A nanobody on Brevibacillus YlqD, one mutation at a time

Our target is YlqD, a protein from Brevibacillus, and the chain shown may be only one domain of it: MLTIYRSVQVKIIMTEAARAVLVDQYQRQIQQQKDEWQRWQFQAKKILADAKKKSAERYSLAQEKIAREERQRQEKLENLQYQLLQAEKLPIGSELDYQTVQSPVNIQVGDVWDEIMAGTEILIKDGRVHEIRQRT

Our binder is a nanobody of 118 residues, numbered sequentially along the chain, and this is where it starts: QVQLQESGGGLVQPGGSLRLSCAASGSTSGIRVMGWYRQVPGKERELVATITVGGRTTFADSARGRFTISRGNAKNTVYLQMNNLKPEDTAVYYCWSGKAGSLAPITWGQGTQVTVSS

Backbone model:
């Protein structure tokens, strides 16, 4: 007999309380990205001005780097805004992936491997284990 | 880890007002959202109001315009001011809190009874 660990998916059942926490989380991340972007724009102006003083080549290279960075930051912000919109629309009772935990299981000769490794899910509703679901 | 204690419930006539309080204690660092649910016996709990650390609030339609929610100076206490109470507001009112994290563990208080009786 040997003890191994298998993954167990933990899901959250959407409630209005859970929605409020999820929305706050995305709104906080969005605000953080906006604050970082404002600081970056200030720094980018300085970088361009310094590069322009040194050469046209340095200025051009700085412009390309700054444009790439701005695209990446904008894409991240747009993704967070999209996730916020989805969180606001998600129906009550929807199941969201939350985390994966490890669960010990004992195996012995003759056990059916696929049954041992079949998914187990834990559903949490408003902070309590609501259901422990076995997949077949 | 977080304990929530409600107070301020009671019996009131229609049109009256009550102020509910909820104090959080224990491991309160990381609390980002607090609020109130209510439950009529035999029914599911329903949201009443939420408030974030930053002061952003939301209200259920049944509460909008009549109820307000606020945080205390220490930000571990929330208040629900309920005005123009109606018999339909009769319920057990539960404080709840949510911590920062990827998706929230939710903590509930023991509840306080509000009865609006004509």
């Amino acid at each position: 007999m040997l003890t191994i660990y298998r993954s167990v998916q933990v899901k959250i059942i959407m409630t209005e309380a859970a929605r409020a926490v999820l929305v706050d989380q995305y709104q906080r991340q969005i605000q953080q990205q906006k604050d970082e972007w404002q600081r970056w724009q200030f720094q980018a102006k300085k970088i361009l001005a310094d590069a322009k003083k040194k050469s046209a080549e340095r200025y051009s290279l700085a412009q390309e780097k700054i444009a790439r960075e701005e695209r990446q930051r904008q894409e991240k912000l747009e993704n967070l805004q999209y996730q916020l919109l989805q969180a606001e629309k998600l129906p009550i009772g929807s199941e969201l992936d939350y985390q994966t935990v490890q669960s010990p299981v004992n195996i012995q000769v003759g056990d059916v491997w696929d049954e041992i490794m079949a998914g187990t899910e834990i559903l949490i509703k408003d902070g309590r284990v609501h259901e422990i679901r076995q997949r077949t | 880890q977080v304990q929530l204690q409600e107070s301020g419930g009671g019996l009131v006539q229609p049109g009256g007002s009550l102020r509910l309080s909820c104090a959080a204690s224990g491991s309160t660092s990381g609390i980002r959202v607090m609020g109130w649910y209510r439950q009529v016996p035999g029914k599911e709990r329903e949201l009443v109001a939420t408030i974030t650390v930053g002061g952003r609030t939301t209200f259920a339609d049944s509460a909008r315009g009549r109820f307000t929610i606020s945080r205390g100076n220490a930000k571990n206490t929330v208040y629900l001011q309920m005005n123009n109470l109606k018999p339909e507001d009769t319920a057990v009112y539960y404080c709840w809190s949510g911590k920062a994290g990827s998706l929230a563990p939710i903590t509930w208080g023991q509840g306080t009874q509000v009865t609006v009786s004509s």

A structure prediction model supplies every structure and every binding outcome I describe; nothing here has been measured.

Let us look at the site. Much of it is target helix, from Glu16 to Arg28, with a neighbouring strand surface that includes Ile12, Leu96, Tyr98 and Ile124, and a loop at Asp126. In the starting model, binder Arg32 in CDR1 forms a salt bridge with target Asp24, though it also sits near the like charge of target Arg28. Binder Val33 lies against Ala20, Val21 and Asp24. In CDR3, binder Leu103 covers Ile12 and Leu22, while Trp96 and Ile106 both meet Ala17. From the framework, the side chains of binder Tyr37 and Trp108 hydrogen-bond to the target backbone at Ala17 and Asp126.

Each mutant is built on the current lead, and a mutation is kept only if the prediction improves.

1. We begin in CDR3 with Ser102Asp. The serine sits near target Gln25 and Tyr98 but makes little of either. In silico, Ser102Asp should raise affinity for the target, so it becomes part of the current lead. The aspartate now hydrogen-bonds to Tyr98 and lies against it. A likely reason is that the larger, charged side chain gives the tyrosine a polar partner that serine did not.

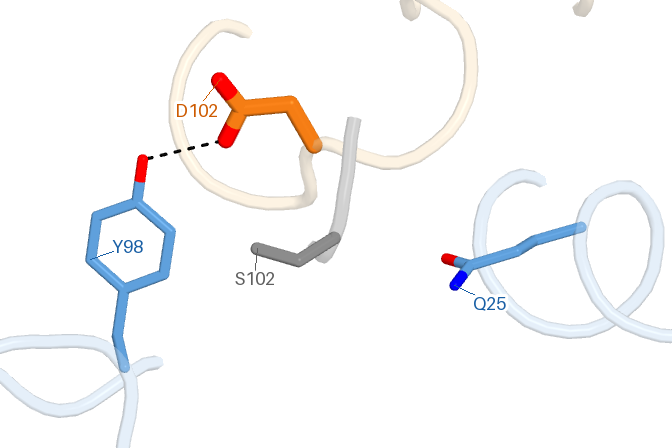
Close-up of Ser102Asp with target residues Gln25 and Tyr98; the old side chain is gray, the new one orange and the target blue. Only one of the repeated predictions is pictured each time, with dashes for its possible hydrogen bonds; the text goes by what most predictions agree on, which may be fewer bonds.

2. Two residues along is Ala104Ser. The alanine rests against target Tyr98. Should Ala104Ser be made, recognition of the target is predicted to deteriorate, and the lead keeps its alanine. The serine still touches Tyr98, but neighbouring Asp102 loses its packing there. Perhaps the added hydroxyl suits this snug, largely nonpolar spot less well than a plain methyl group.

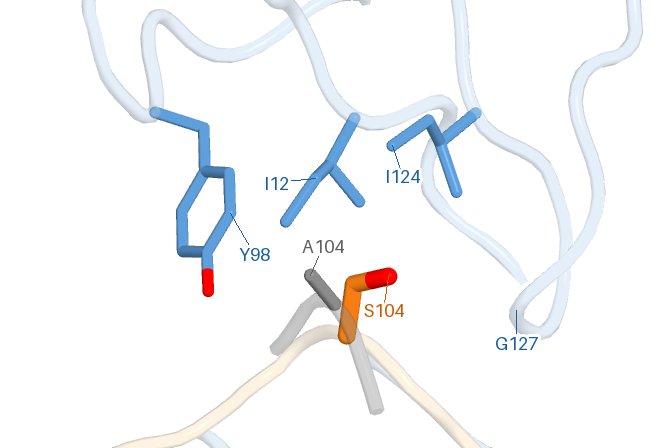
Close-up of Ala104Ser with target residues Ile12, Tyr98, Ile124 and Gly127.

3. Now CDR2, and Arg56Lys. The arginine hydrogen-bonds to target Gln27 and packs along it. Given Arg56Lys, the model would expect binding that is essentially unaltered, so the lead stays as it was. The lysine only grazes Gln27. The positive charge is kept while the hydrogen bond goes, which suggests that this bond carries little weight in the prediction.

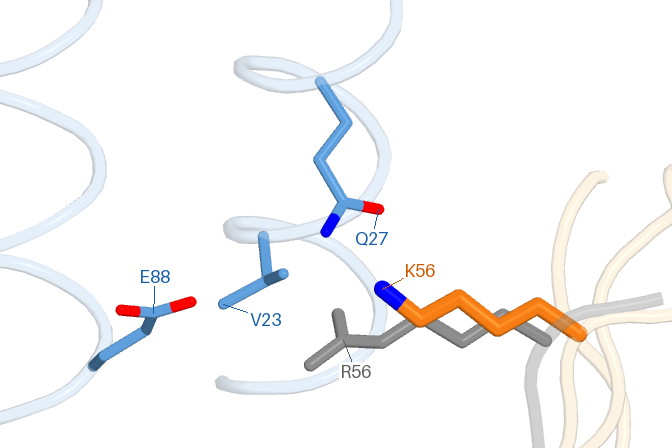
Close-up of Arg56Lys with target residues Val23, Gln27 and Glu88.

4. Back in CDR3 we try Gly98Phe. The glycine has only a glancing contact with target Val21. With Gly98Phe, predicted binding deteriorates sharply versus the current lead, and the mutation is dropped. The model no longer finds a docked arrangement it trusts, so there are no new contacts to read. My inference is size: a large aromatic ring has to fit where there was no side chain at all.

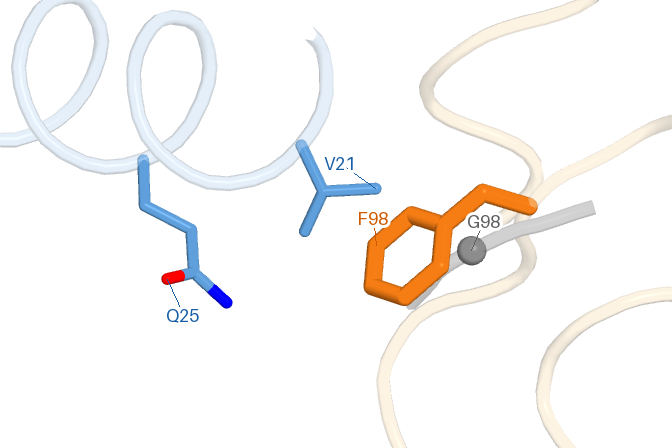
Close-up of Gly98Phe with target residues Val21 and Gln25.

5. The next mutant carries three mutations, Arg32Tyr/Arg56Tyr/Gly101Asp. Arg32 holds the salt bridge to target Asp24, Arg56 bonds to Gln27, and Gly101 sits at the edge of Gln25. In silico, Arg32Tyr/Arg56Tyr/Gly101Asp should lower affinity for the target by a wide margin, and the lead is unchanged. The docked pose is lost. Tyrosine cannot replace arginine's charge opposite Asp24, which may contribute, but nothing here separates the three.

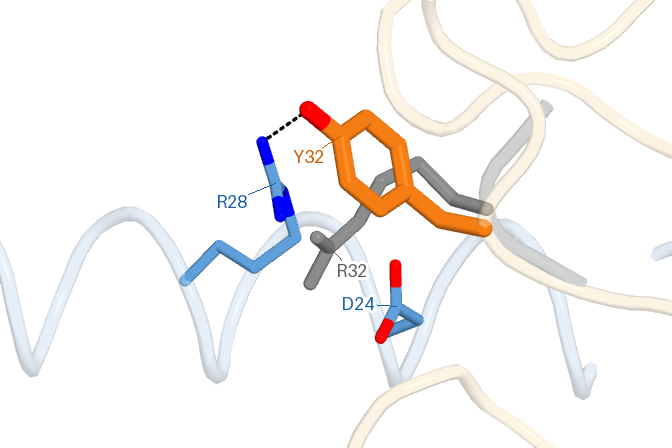
Close-up of Arg32Tyr with target residues Asp24 and Arg28.

6. CDR2 again, with Thr50Ser/Thr52Ser/Arg56Asn. Thr50 packs on target Ala20, Thr52 brushes Asp24, and Arg56 bonds to Gln27 and lies along it. Should Thr50Ser/Thr52Ser/Arg56Asn be made, recognition of the target is predicted to improve, and all three enter the current lead. Asn56 keeps the hydrogen bond to Gln27, Ser50 touches Ala20 more lightly, and Ser52 behaves much as the threonine did. Contacts become thinner, if anything, so they do not explain the gain, and we cannot say which mutation brings it.

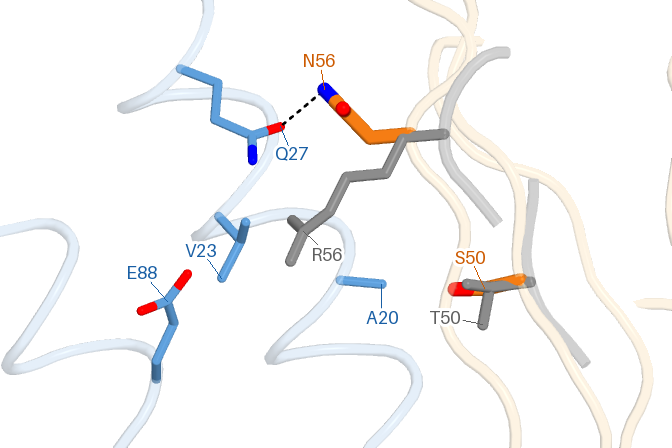
Close-up of Thr50Ser and Arg56Asn with target residues Ala20, Val23, Gln27 and Glu88.

7. Another triple: Val33Thr/Ser52Glu/Gly101Arg. Val33 is set against target Ala20, Val21 and Asp24; Ser52 skims Asp24; Gly101 lies near Gln25. Given Val33Thr/Ser52Glu/Gly101Arg, the model would expect binding that is greatly diminished, so none is carried forward. It offers no reliable pose. Glu52 would bring a negative charge towards the negative Asp24, a plausible part of the trouble, though the other two mutations remain equally under suspicion.

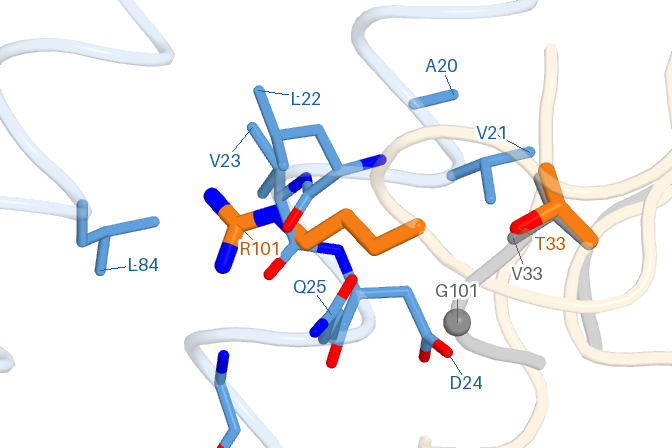
Close-up of Val33Thr and Gly101Arg, the variant laid onto the earlier design's pose, with target residues Ala20, Val21, Leu22, Val23, Asp24, Gln25, Gln27 and Leu84.

8. Next comes Ser50Met/Asp102Phe/Ile106His. Ser50 lightly touches target Ala20, Asp102 has its hydrogen bond to Tyr98, and Ile106 packs on Ala17 and Asp126. With Ser50Met/Asp102Phe/Ile106His, modelled binding falls far below the current lead, which stands. Again the binder cannot be placed with confidence. Phenylalanine's side chain cannot make the aspartate's hydrogen bond to Tyr98, and that may hurt, but the blame cannot be divided among the three.

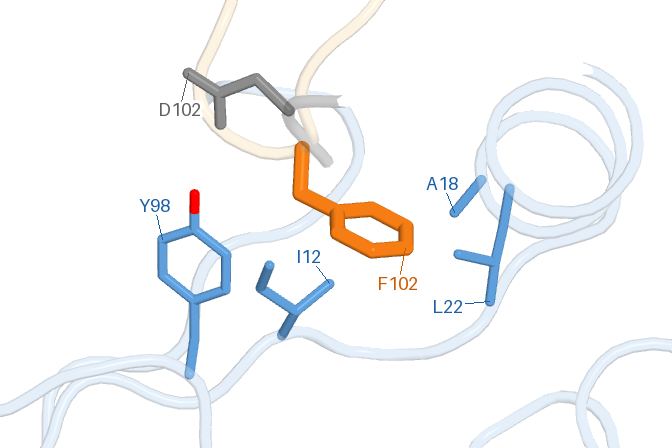
Close-up of Asp102Phe with target residues Ile12, Ala18, Leu22 and Tyr98.

9. Ile106 now gets a mutant to itself, Ile106Leu. The isoleucine lies on target Ala17 and Asp126. In silico, Ile106Leu should lower affinity for the target, and the isoleucine stays. The leucine meets the same two residues, yet Asp102 loses its packing on Tyr98. The two side chains are equally large and equally greasy, so the difference in their branching is my best guess.

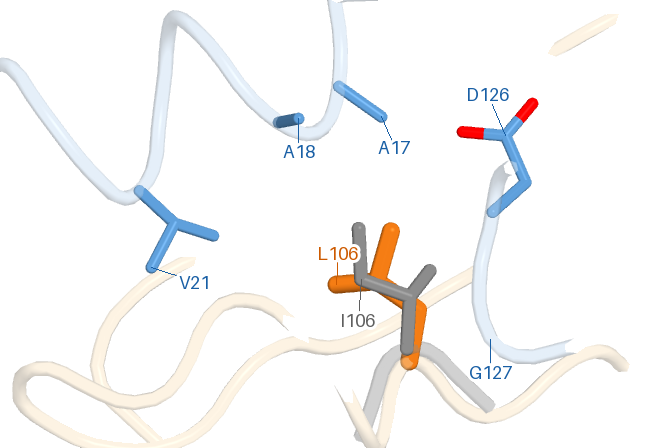
Close-up of Ile106Leu with target residues Ala17, Ala18, Val21, Asp126 and Gly127.

10. Beside it is Pro105Lys. The proline has no lasting contact with the target. Should Pro105Lys be made, recognition of the target is predicted to improve, and the lysine joins the current lead. It makes no steady contact either, but neighbouring Ala104 now packs on target Ile124. Losing the rigid proline may let the loop settle differently; the contacts alone do not settle the matter.

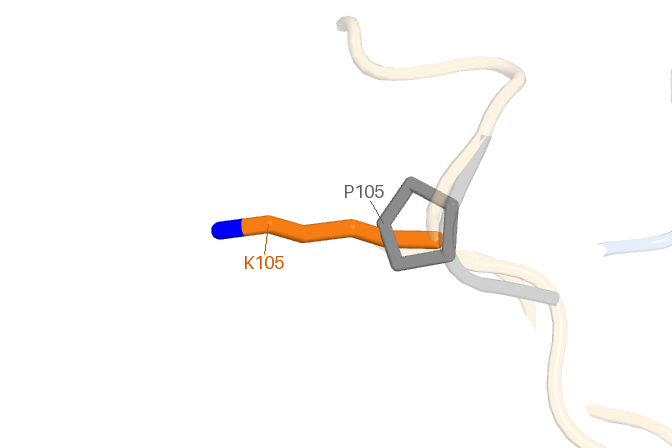
Close-up of Pro105Lys, with no target residue close enough to be drawn.

11. We return to 106 with Ile106Val. In the current lead the isoleucine packs on target Ala17, Ala18 and Asp126. Given Ile106Val, the model would expect binding that is diminished, and the lead holds. The valine keeps Asp126 but loses both alanines. It is one carbon smaller, which probably leaves it short of the helix.

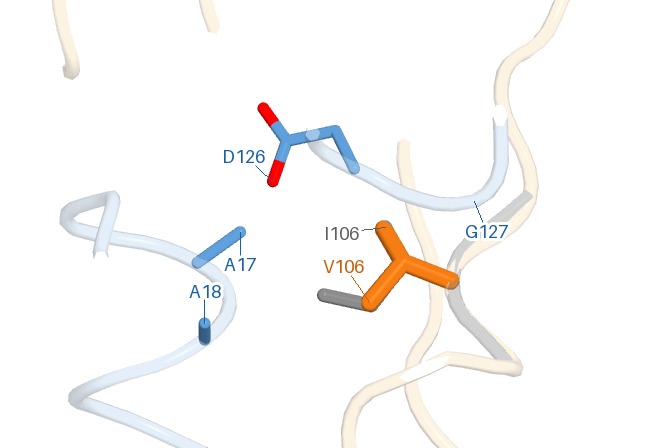
Close-up of Ile106Val with target residues Ala17, Ala18, Asp126 and Gly127.

12. In CDR1, Val33Tyr. The valine nestles against target Ala20, Val21 and Asp24. With Val33Tyr, computed binding deteriorates severely versus the current lead, so valine remains. No dependable pose survives. The likely problem is bulk: a tyrosine is much larger than the valine that fits against this stretch of helix.

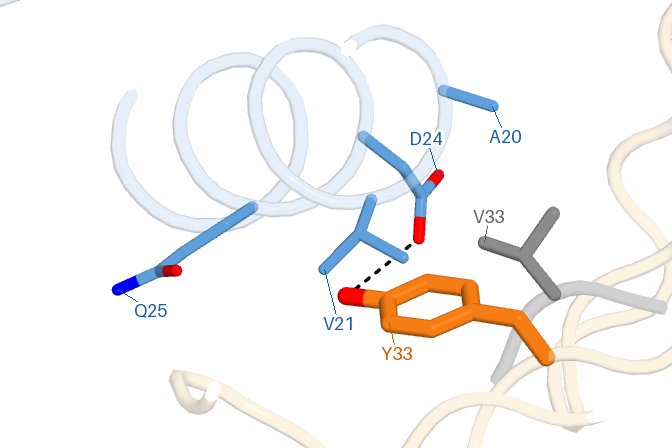
Close-up of Val33Tyr with target residues Ala20, Val21, Asp24 and Gln25.

13. Position 56 once more, with Asn56Ser. The asparagine hydrogen-bonds to target Gln27. In silico, Asn56Ser should not alter affinity for the target appreciably, and the lead keeps asparagine. The shorter serine scarcely reaches Gln27, while Ile106 gains packing on Val21. As with the earlier lysine, losing the bond to Gln27 appears to cost little.

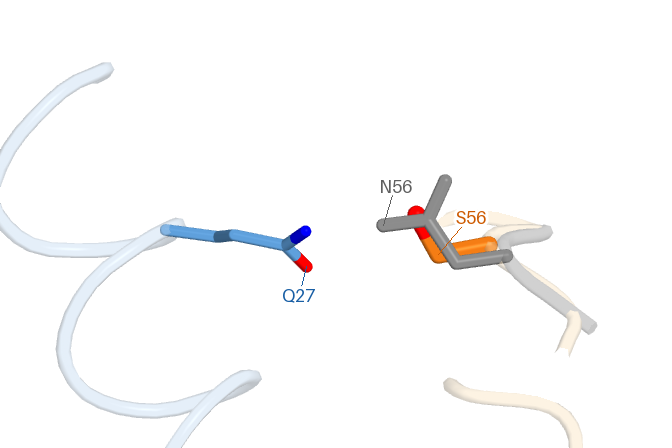
Close-up of Asn56Ser with target residue Gln27.

14. Now Leu103Phe. The leucine sits among target Ile12, Ala18, Val21 and Leu22. Should Leu103Phe be made, recognition of the target is predicted to deteriorate, and leucine is retained. The phenylalanine keeps all four contacts and adds Leu96, while Ala104 trades Ile124 for Ile12. More contact does not bring stronger predicted binding here; the bulkier ring may be displacing its neighbour.

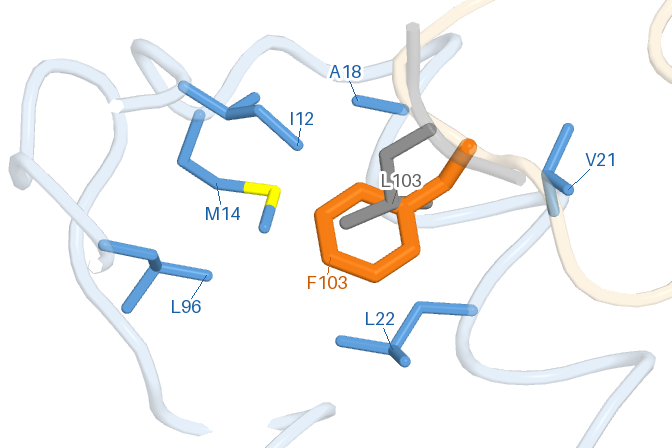
Close-up of Leu103Phe with target residues Ile12, Met14, Ala18, Val21, Leu22 and Leu96.

15. One more at 106: Ile106Gly. The isoleucine still covers target Ala17, Ala18 and Asp126. Given Ile106Gly, the model would expect binding that is drastically diminished, and the mutation is discarded. The pose falls apart. Glycine has no side chain to offer these residues, so the greasy contact simply goes, which fits the milder loss seen with valine.

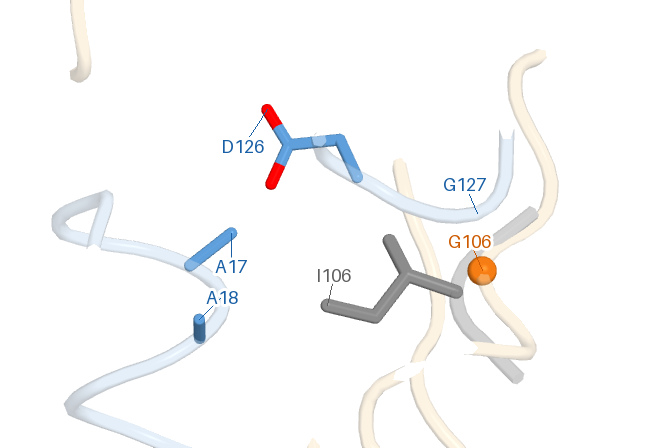
Close-up of Ile106Gly with target residues Ala17, Ala18, Asp126 and Gly127.

16. Asp102Trp tests the first position we visited. The aspartate hydrogen-bonds to target Tyr98 and packs on it. With Asp102Trp, predicted binding deteriorates versus the current lead, and aspartate stays. The tryptophan has only a marginal contact with Tyr98. Its large aromatic surface apparently does not make up for the lost hydrogen bond.

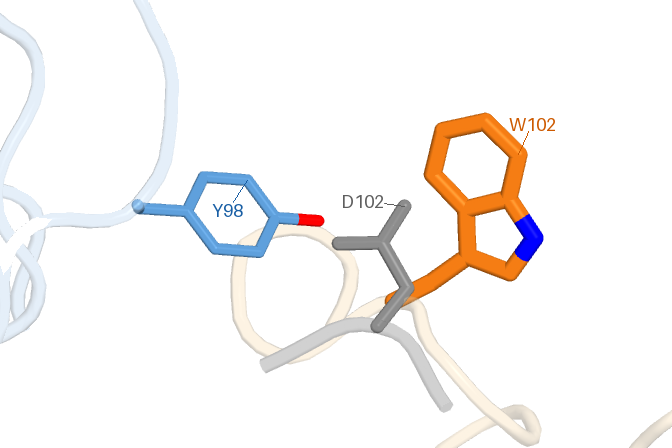
Close-up of Asp102Trp with target residue Tyr98.

17. A triple follows, Asn56His/Trp96Gln/Asp102Ile. Asn56 bonds to target Gln27, Trp96 packs on Ala17, and Asp102 bonds to Tyr98. In silico, Asn56His/Trp96Gln/Asp102Ile should lower affinity for the target severely, and the lead is kept. His56 and Ile102 hardly touch their old partners, though Gln96 still meets Ala17. Isoleucine cannot hydrogen-bond to Tyr98 through its side chain, a probable contributor, but the shares of the three stay unknown.

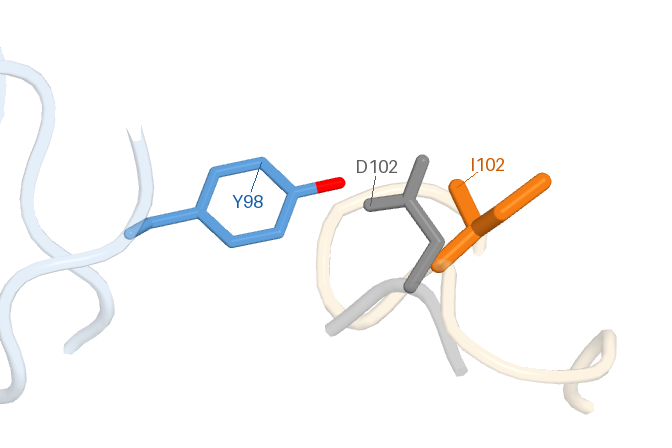
Close-up of Asp102Ile with target residue Tyr98.

18. And then Gly98Met/Gly101Ser/Leu103Lys. Gly98 brushes target Val21, Gly101 lies near Val21 and Gln25, and Leu103 fills the greasy patch of Ile12, Ala18, Val21 and Leu22. Should Gly98Met/Gly101Ser/Leu103Lys be made, recognition of the target is predicted to deteriorate badly, and nothing is kept. The model finds no pose to rely on. A charged lysine is a poor match for that patch, though the two glycine mutations may also do harm.

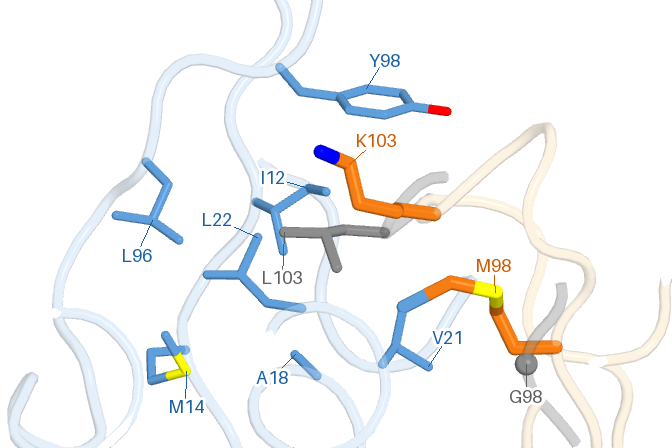
Close-up of Gly98Met and Leu103Lys with target residues Ile12, Met14, Ala18, Val21, Leu22, Leu96 and Tyr98.

So the best design is the one reached with Pro105Lys. It carries Thr50Ser, Thr52Ser, Arg56Asn, Ser102Asp and Pro105Lys, and is predicted to bind far better than the start, through an interface modelled with moderate confidence: QVQLQESGGGLVQPGGSLRLSCAASGSTSGIRVMGWYRQVPGKERELVASISVGGNTTFADSARGRFTISRGNAKNTVYLQMNNLKPEDTAVYYCWSGKAGDLAKITWGQGTQVTVSS

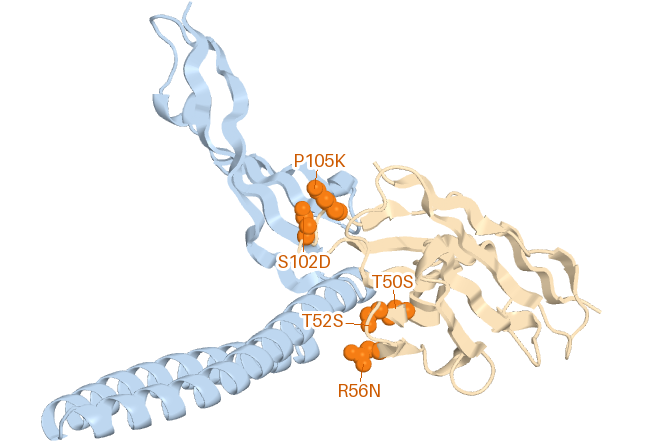
The whole final complex, target pale blue and binder pale orange, with the side chains that differ from the start shown as orange spheres.

What, then, does this target want from a binder? The predictions favor a greasy CDR3 core of just the right size. At 103, leucine suits the patch of Ile12, Ala18, Val21 and Leu22; phenylalanine is worse, and lysine appears only in a failed triple. At 106, isoleucine against Ala17, Ala18 and Asp126 outdoes leucine, valine and, by a wide margin, glycine. At 104, small and nonpolar alanine is favored over serine.

Beside that core, position 102 wants a hydrogen-bonding partner for Tyr98. Aspartate is favored over serine and tryptophan, while phenylalanine and isoleucine were seen only in company. In CDR1, keep valine at 33, since tyrosine there is predicted to be ruinous. Arg32 pairs its charge with Asp24 and looks worth keeping, though its replacement was never tried alone. The same caution covers Trp96 on Ala17.

Position 56 is forgiving: lysine matched arginine and serine matched asparagine, so the bond to Gln27 seems optional. The small serines at 50 and 52 came in together with Asn56, and their separate worth is unknown. Position 105 favors lysine over proline without touching the target.

As for what to avoid, the predictions speak against phenylalanine at Gly98, and advise caution with any bulk there. Be wary too of acids facing Asp24, and do not assume that a larger side chain with more contacts will improve the predicted binding.